The target is a KaiC-like domain-containing protein from Thermococcus.

Target sequence: MDKEVREFEKILDGIKFGESVMVEYSGYSVPAEGLYHLVKWAKEKGHKVVIVDILDTLYLYYQHIKLYGKDAEILNDVTVVKIGGRFKVGNVAGRINITGPTIGERAFSEVYQDIVNDGNVVTIVLGLAKLMMLYADSKKDILNIVNIILSYIGDEKVKGFHFINRDLMKEVSPYIIPLIAELMTTVIKIERVDGVSMMRVVRSLNPNIEKLELKLS

Starting binder: MEAKLTPKEREEAREFIANMREALEENPDDPSFAPDSPRIRVNMRLAKKFFPEFADELDALVS

Predicted starting complex, target first:
Amino acid sequence: MDKEVREFEKILDGIKFGESVMVEYSGYSVPAEGLYHLVKWAKEKGHKVVIVDILDTLYLYYQHIKLYGKDAEILNDVTVVKIGGRFKVGNVAGRINITGPTIGERAFSEVYQDIVNDGNVVTIVLGLAKLMMLYADSKKDILNIVNIILSYIGDEKVKGFHFINRDLMKEVSPYIIPLIAELMTTVIKIERVDGVSMMRVVRSLNPNIEKLELKLS
Amino acid sequence: MEAKLTPKEREEAREFIANMREALEENPDDPSFAPDSPRIRVNMRLAKKFFPEFADELDALVS
């Protein structure tokens, strides 16, 4: 635990403002321990934690953190922008309803930009694959969602972390993850092998963290 | 080999193209809408995968 936590923090310390990180994971279980340590690290560094919570995915992480025996109350004071869903975790600063065939980029931007305006932000996006699945029958809507994500890459105010269920996203399209990953400065894969969650830095602009591999649980 | 689009998907392609054209025209000085920007390049590559019959029209949008 202590060694694995220190190695995870080394990876996080290697991420600079303006970078976007893809965290892909497989299976039906969320990498709740990864979220816990990411949030704890961000708070210790004095960063503002902002969570884009899609379809109550943050509530699922909250429950899993409790089951791990960790202090899920670490999430009680993070800033949250909700996209759909109903279960409140953290300080909800805005809500975008899923009510039409098109996710409103302007509605999201108006809420999000006010929240991150002062900089020094760690933004964590949870549940993107669920959103994509909701719109899976509309290629136009999938493209619109991708366009919105891409519009926020490279923001010097933010270190961005996108948690993506690899299996669910592949059900939508095999092209989404590879194409979005081209704009990510670090790609991390979390895989469950024989009941053990393993994390590997597949690629990074920071050579000191590239190819690092560690056991999460 | 090439995916055949349904009538619904062809309508979606045309709507995407119309909306993207409008966005490009309304934001001529925004670097994130530049034809060679990473945002536009990746979005167009995905669009061509989704709507292969419209590849020439998609290329024309950003040429």

Nothing here has been measured in a lab, and every structure and effect on binding is a model's prediction.

The first trial mutates the binder's Glu15 to Tyr and Val42 to Phe, and the predicted grip on the target loosens sharply. Tyr15, in the first helix, still touches the target's Lys140 but cannot keep glutamate's salt bridge. In the second helix, Val42 sits against the target's Leu150, Leu179 and Leu183, whereas Phe42 meets Glu182 and Leu183. The binder's Pro38 and Leu46 also lose contacts, so the ring may be too bulky here. The starting design remains the running best.

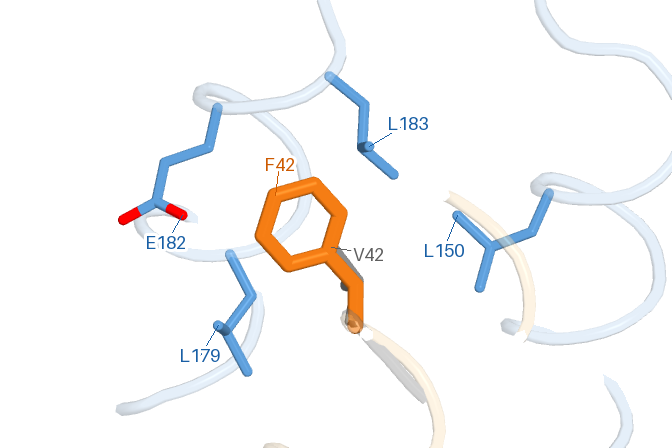
Val42 to Phe, with the old side chain in gray, the new one in orange, and the target's Leu150, Leu179, Glu182 and Leu183 in blue. Only one of the repeated predictions is pictured each time, with dashes for its possible hydrogen bonds; some don't hold up in repeat predictions, and the text doesn't count them.

With Glu15 to Asp and Phe51 to Ile, the binder likely ranks far below the running best. The shorter Asp15 has no steady hold on the target. Phe51, in the loop after the second helix, touches the target's Lys139 and Leu143, but isoleucine reaches only Leu143. The binder's Lys8 and Glu12 also lose hydrogen bonds to the target backbone.

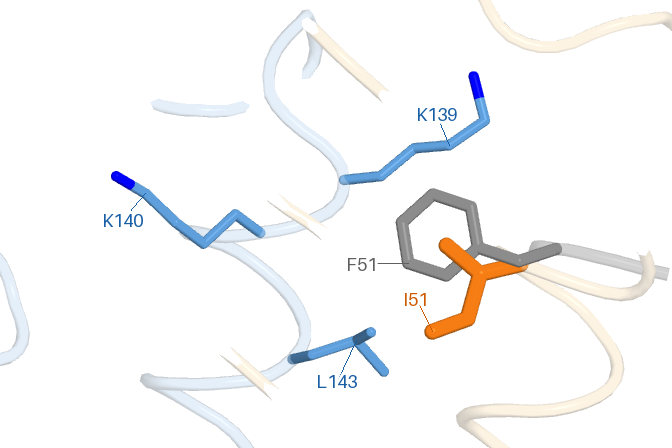
Phe51 to Ile, beside the target's Lys139, Lys140 and Leu143.

Given Phe16 to Glu and Leu46 to Gln, the binder is predicted to bind much less readily, and it can no longer be placed reliably on the target. Both original side chains lean on the target's Leu143, and Leu46 also meets Val146, Tyr175, Ile176 and Leu179. Burying polar groups against such a greasy surface is probably costly.

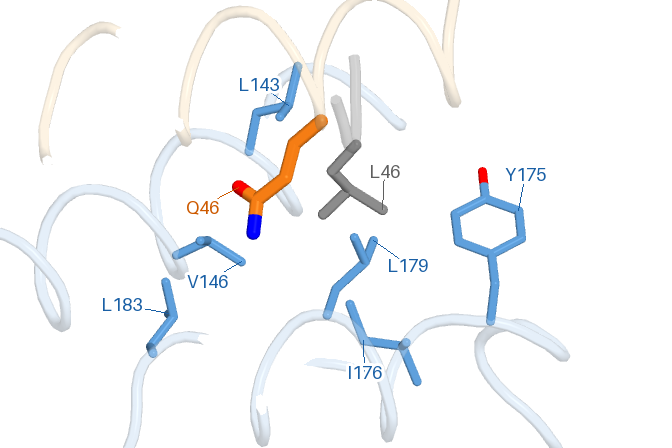
Leu46 to Gln, among the target's Leu143, Val146, Tyr175, Ile176, Leu179 and Leu183.

Engineered into the running best, Leu46 to Ala and Phe51 to Arg greatly loosen predicted binding. The binder's position is uncertain, but alanine would leave much of leucine's space empty, and arginine would bring a positive charge near the target's Lys139. Either could do the damage.

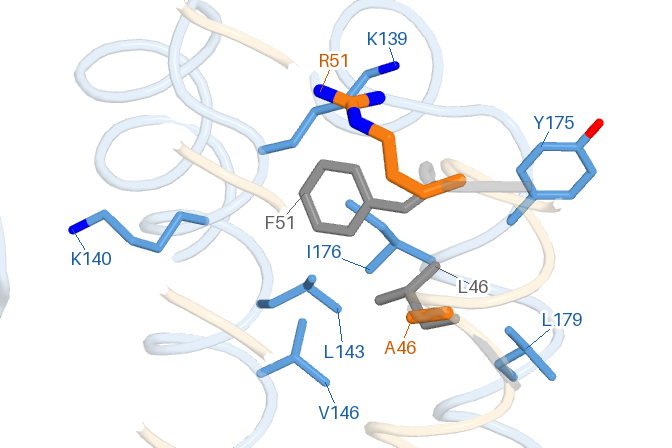
Leu46 to Ala and Phe51 to Arg, laid onto the earlier pose near the target's Lys139, Leu143, Val146 and Leu179.

The modelled grip of the Glu15 to Tyr and Phe50 to Arg variant is far looser, with no dependable placement. Phe50, at the end of the second helix, nestles among the target's Lys139, Ile142, Leu143 and Ser173. Arginine seems a poor substitute in this partly hydrophobic niche, though the loss of Glu15 may contribute.

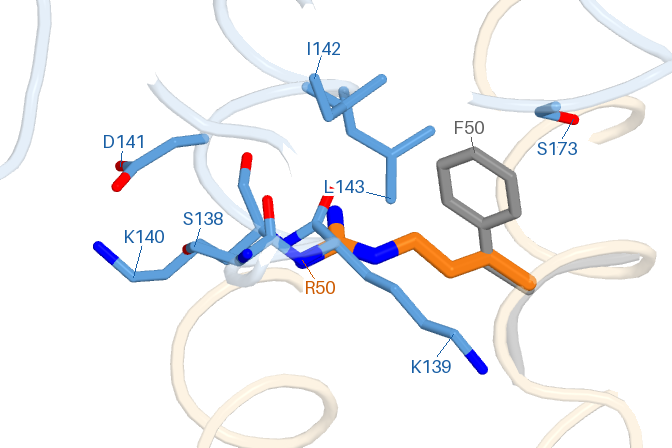
Phe50 to Arg, overlaid on the earlier pose by the target's Lys139, Ile142, Leu143 and Ser173.

With Arg45 to Val and Phe51 to Gln, the binder is expected to rank well below the running best, and how it sits is unclear. Arg45 lies along the target's Leu179 and forms a salt bridge with Glu182, which valine cannot do. Glutamine, meanwhile, removes the ring that covers the target's Leu143.

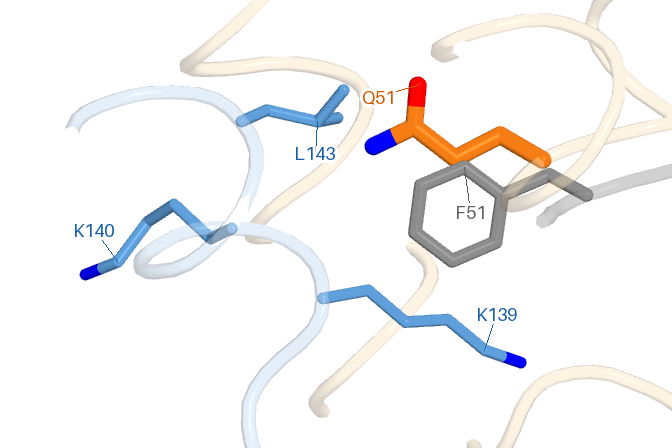
Phe51 to Gln, near the target's Lys139, Lys140 and Leu143.

Carrying Leu5 to Gln and Glu15 to Gln, the binder is predicted to bind about as before. Leu5, in the opening loop, only grazes the target's Lys139, so little is lost when Gln5 makes no lasting contact. Gln15 stays against the target's Lys140 without a salt bridge. That charge pair therefore looks dispensable, which shifts suspicion toward the partner mutations in the earlier Glu15 trials. Neither change is kept.

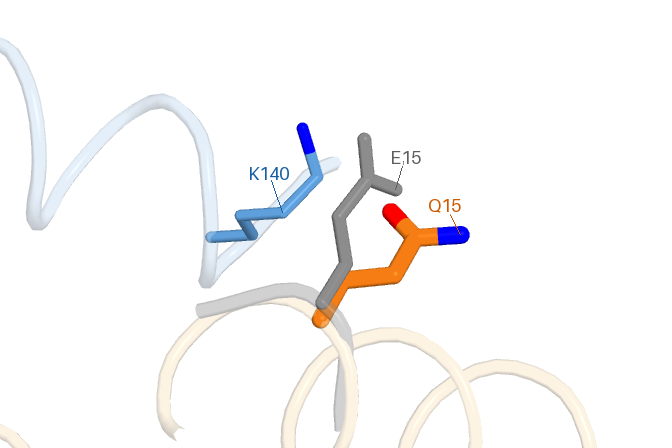
Glu15 to Gln, next to the target's Lys140.

Introduced together, Val42 to Thr and Lys49 to Ile tighten predicted binding. Threonine is about the size of valine and keeps the target's Leu150 and Leu179, though not Leu183. Ile49, in the second helix, rests on the target's Tyr175 as lysine did, and a hydrophobic side chain may suit that ring better. Yet Leu46 loses touch with the target's Tyr175 and Ile176, so the contacts do not readily explain the gain. Both mutations are carried forward in the new running best.

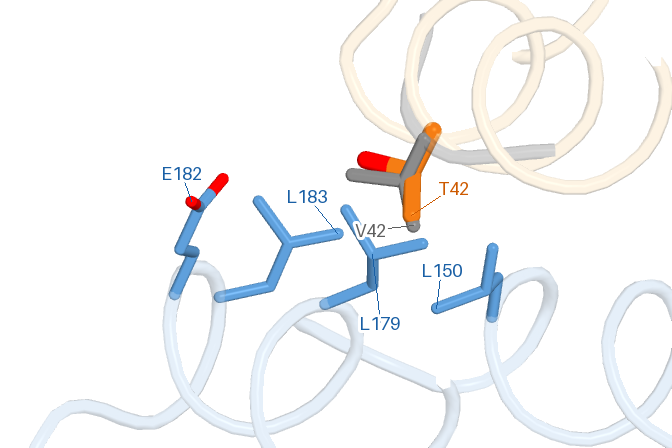
Val42 to Thr, by the target's Leu150, Leu179, Glu182 and Leu183.

For the Ala47 to Gln and Phe50 to Trp variant, the computed grip weakens drastically and the pose becomes unreliable. Little Ala47, in the second helix, sits against the target's Leu143, and Phe50 already occupies the adjoining niche. Both replacements are larger, so crowding is a plausible cause.

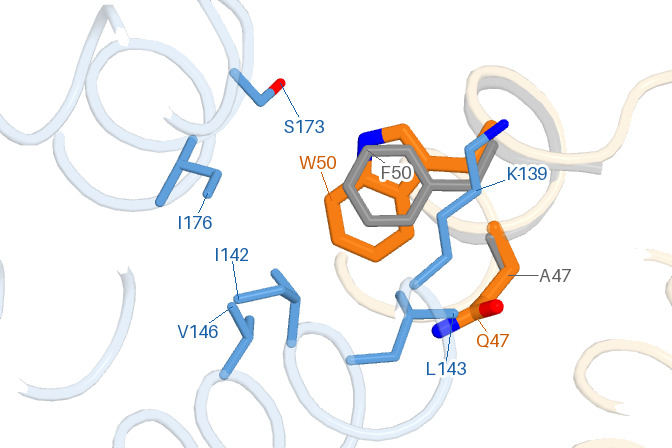
Ala47 to Gln and Phe50 to Trp, laid onto the earlier pose around the target's Lys139, Ile142, Leu143 and Ser173.

With Phe16 to Leu and Phe50 to Tyr, the predicted standing falls far below the running best. Tyr50 retains most of phenylalanine's contacts and hydrogen-bonds to the target's Ser173. Leu16, however, hardly reaches Leu143, and the binder's Lys8 and Glu12 lose hydrogen bonds to the target backbone. New polar contacts apparently do not make up for a less well seated first helix.

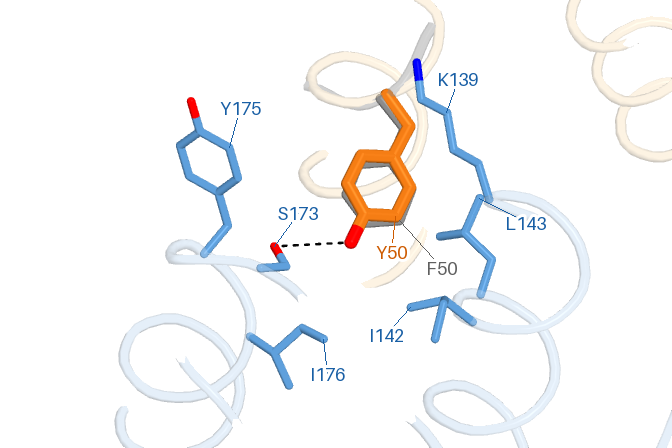
Phe50 to Tyr, among the target's Lys139, Ile142, Leu143, Ser173, Tyr175 and Ile176.

After Glu12 to Lys and Arg45 to Lys, the binder is expected to bind far less readily, and it finds no convincing position. Glu12, in the first helix, accepts hydrogen bonds from the backbone of the target's Lys139 and Lys140. A lysine side chain cannot, and it would face like charges. That seems more disruptive than the charge-preserving swap at 45, though the two are not tested apart.

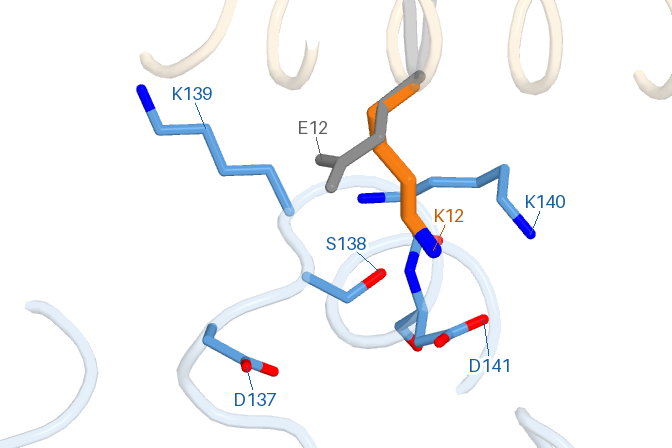
Glu12 to Lys, overlaid on the earlier pose beside target residues Asp137 through Asp141.

Built into the running best, Glu9 to Asp and Phe50 to Gly severely weaken predicted binding and leave the placement in doubt. Glu9, in the first helix, forms a salt bridge with the target's Lys139 that a shorter acid may struggle to keep. Glycine would empty the niche that Phe50 fills and could make the helix end floppier.

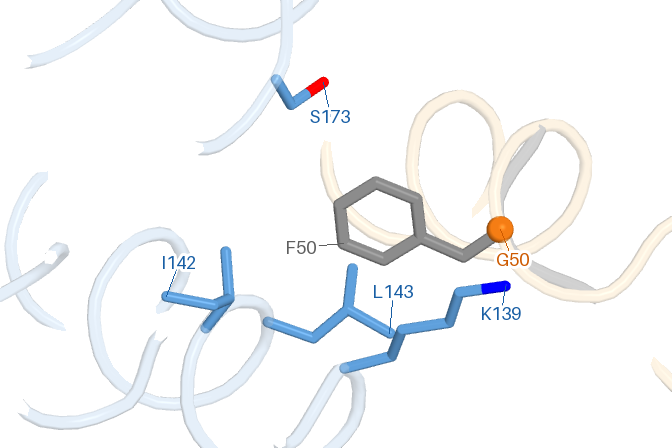
Phe50 to Gly, laid onto the earlier pose by the target's Lys139, Ile142, Leu143 and Ser173.

The predicted grip of the Arg39 to Leu and Asn43 to Ser variant neither tightens nor loosens. Both sites lie in the second helix. Leu39 gives up arginine's salt bridge to the target's Glu105 and hydrogen bond to Asn147, but stays against Leu150 and Ser151. Ser43 trades a hydrogen bond to the target's Leu143 backbone for one to Asn147. Arginine's polar contacts appear replaceable in this pairing, and the running best stands.

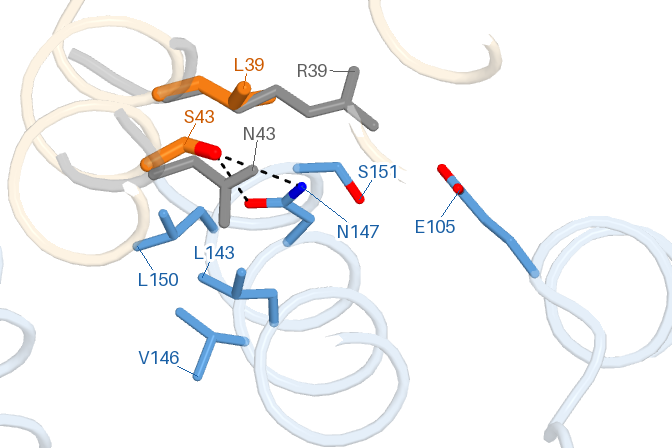
Arg39 to Leu and Asn43 to Ser, near the target's Glu105, Leu143, Asn147, Leu150 and Ser151.

With Arg39 to Asn and Phe51 to Asp, the binder likely ranks far beneath the running best, and its pose is uncertain. Asparagine offers the target's Leu150 less hydrophobic surface than arginine's long stem does. Aspartate might complement the target's Lys139, but it puts a charge where a ring covered Leu143.

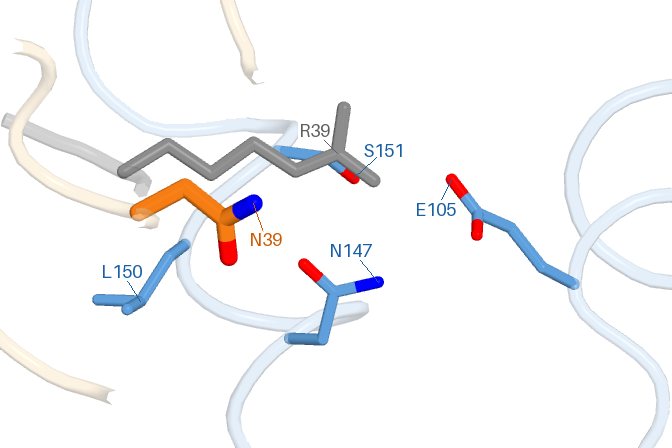
Arg39 to Asn, overlaid on the earlier pose by the target's Glu105, Asn147, Leu150 and Ser151.

Bearing Phe16 to Met and Ile49 to Val, the binder is computed to bind much less readily. Met16 still touches the target's Leu143 and Val49 still touches Tyr175, while the binder's Glu12 and Asn43 each lose a hydrogen bond to the target backbone. These modest shifts do not fully explain so large a drop, though the slimmer side chains may fit less snugly.

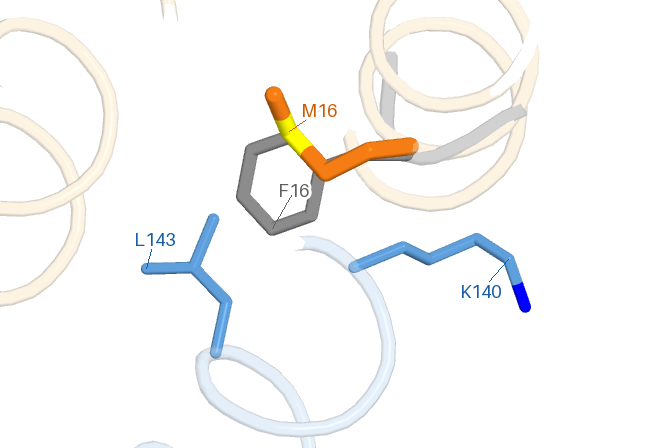
Phe16 to Met, beside the target's Lys140 and Leu143.

Added to the running best, Arg39 to Leu and Phe51 to Lys sharply loosen predicted binding, leaving no trustworthy pose. Leu39 was tolerated alongside Ser43, so Lys51 is the likelier cause. It removes the ring from the target's Leu143 and sets a positive charge near Lys139.

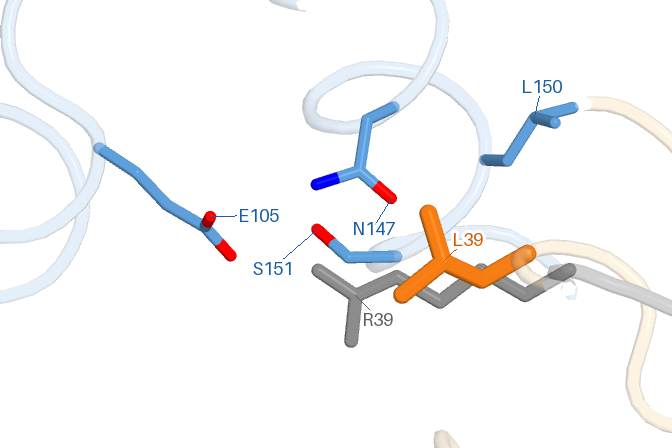
Arg39 to Leu, laid onto the earlier pose near the target's Glu105, Asn147, Leu150 and Ser151.

The Phe16 to Tyr and Leu46 to Arg variant has a far weaker modelled grip and cannot be positioned with any certainty. Arginine would drive a charge among the target's Leu143, Val146 and Leu179, where leucine fits naturally. Tyr16 adds a hydroxyl near the same patch, and its share of the loss is unknown.

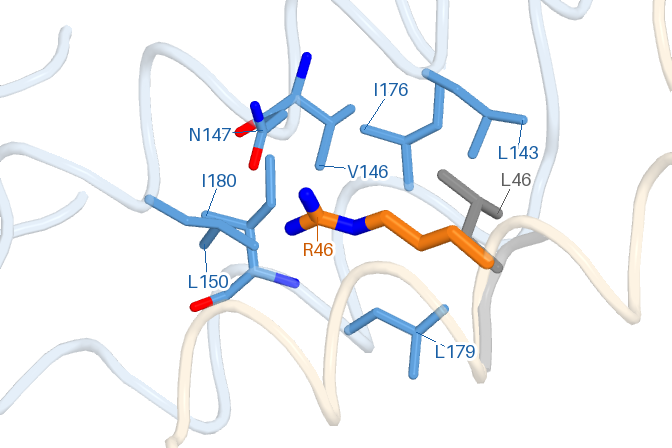
Leu46 to Arg, overlaid on the earlier pose among the target's Leu143, Val146, Leu150, Ile176 and Leu179.

With Asn19 to Glu and Asn43 to Leu, the binder is predicted to rank above the running best. Asn19, in the first helix, has no steady target contact, whereas Glu19 forms a salt bridge with the target's Lys140. Leu43 gives up asparagine's hydrogen bond to the target's Leu143 backbone and instead lies against Leu143 and Asn147. The added charge pair, the added hydrophobic cover or both could account for the gain, and both mutations are kept.

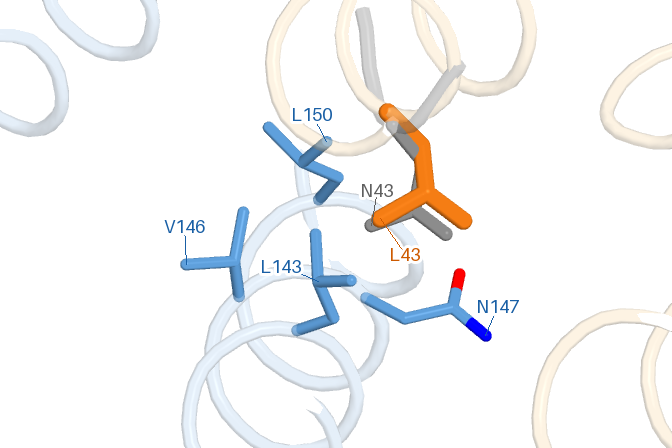
Asn43 to Leu, against the target's Leu143, Val146, Asn147 and Leu150.

This is the best design overall, carrying Asn19 to Glu, Val42 to Thr, Asn43 to Leu and Lys49 to Ile. It is predicted to bind far better than the start, with a confidently modelled interface.

Final binder: MEAKLTPKEREEAREFIAEMREALEENPDDPSFAPDSPRIRTLMRLAKIFFPEFADELDALVS

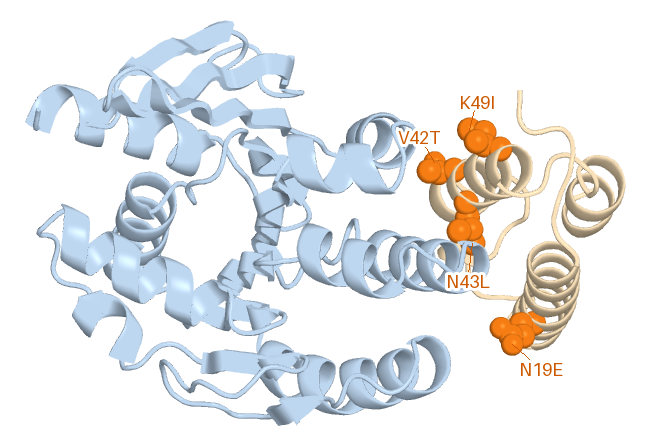
The final complex, with the target in pale blue, the binder in pale orange and the changed side chains as orange spheres.

The predictions favor a binder that closely covers the target's hydrophobic patch around Leu143. That means phenylalanines at binder positions 16, 50 and 51, leucines at 43 and 46, and a small residue at 47. Compact Thr42 suits the target's Leu150 and Leu179, and Ile49 suits Tyr175. At the edges, they favor glutamates at 9, 12 and 19 facing the target's Lys139 and Lys140, and Arg45 facing Glu182, while the charges at 15 and 39 look negotiable.

They disfavor polar or charged side chains at 46 and 51, extra bulk at 42 and 47, a reversed charge at 12, and even conservative substitutes for the three phenylalanines. Because every mutation was tried with a partner, these single-position preferences remain inferences.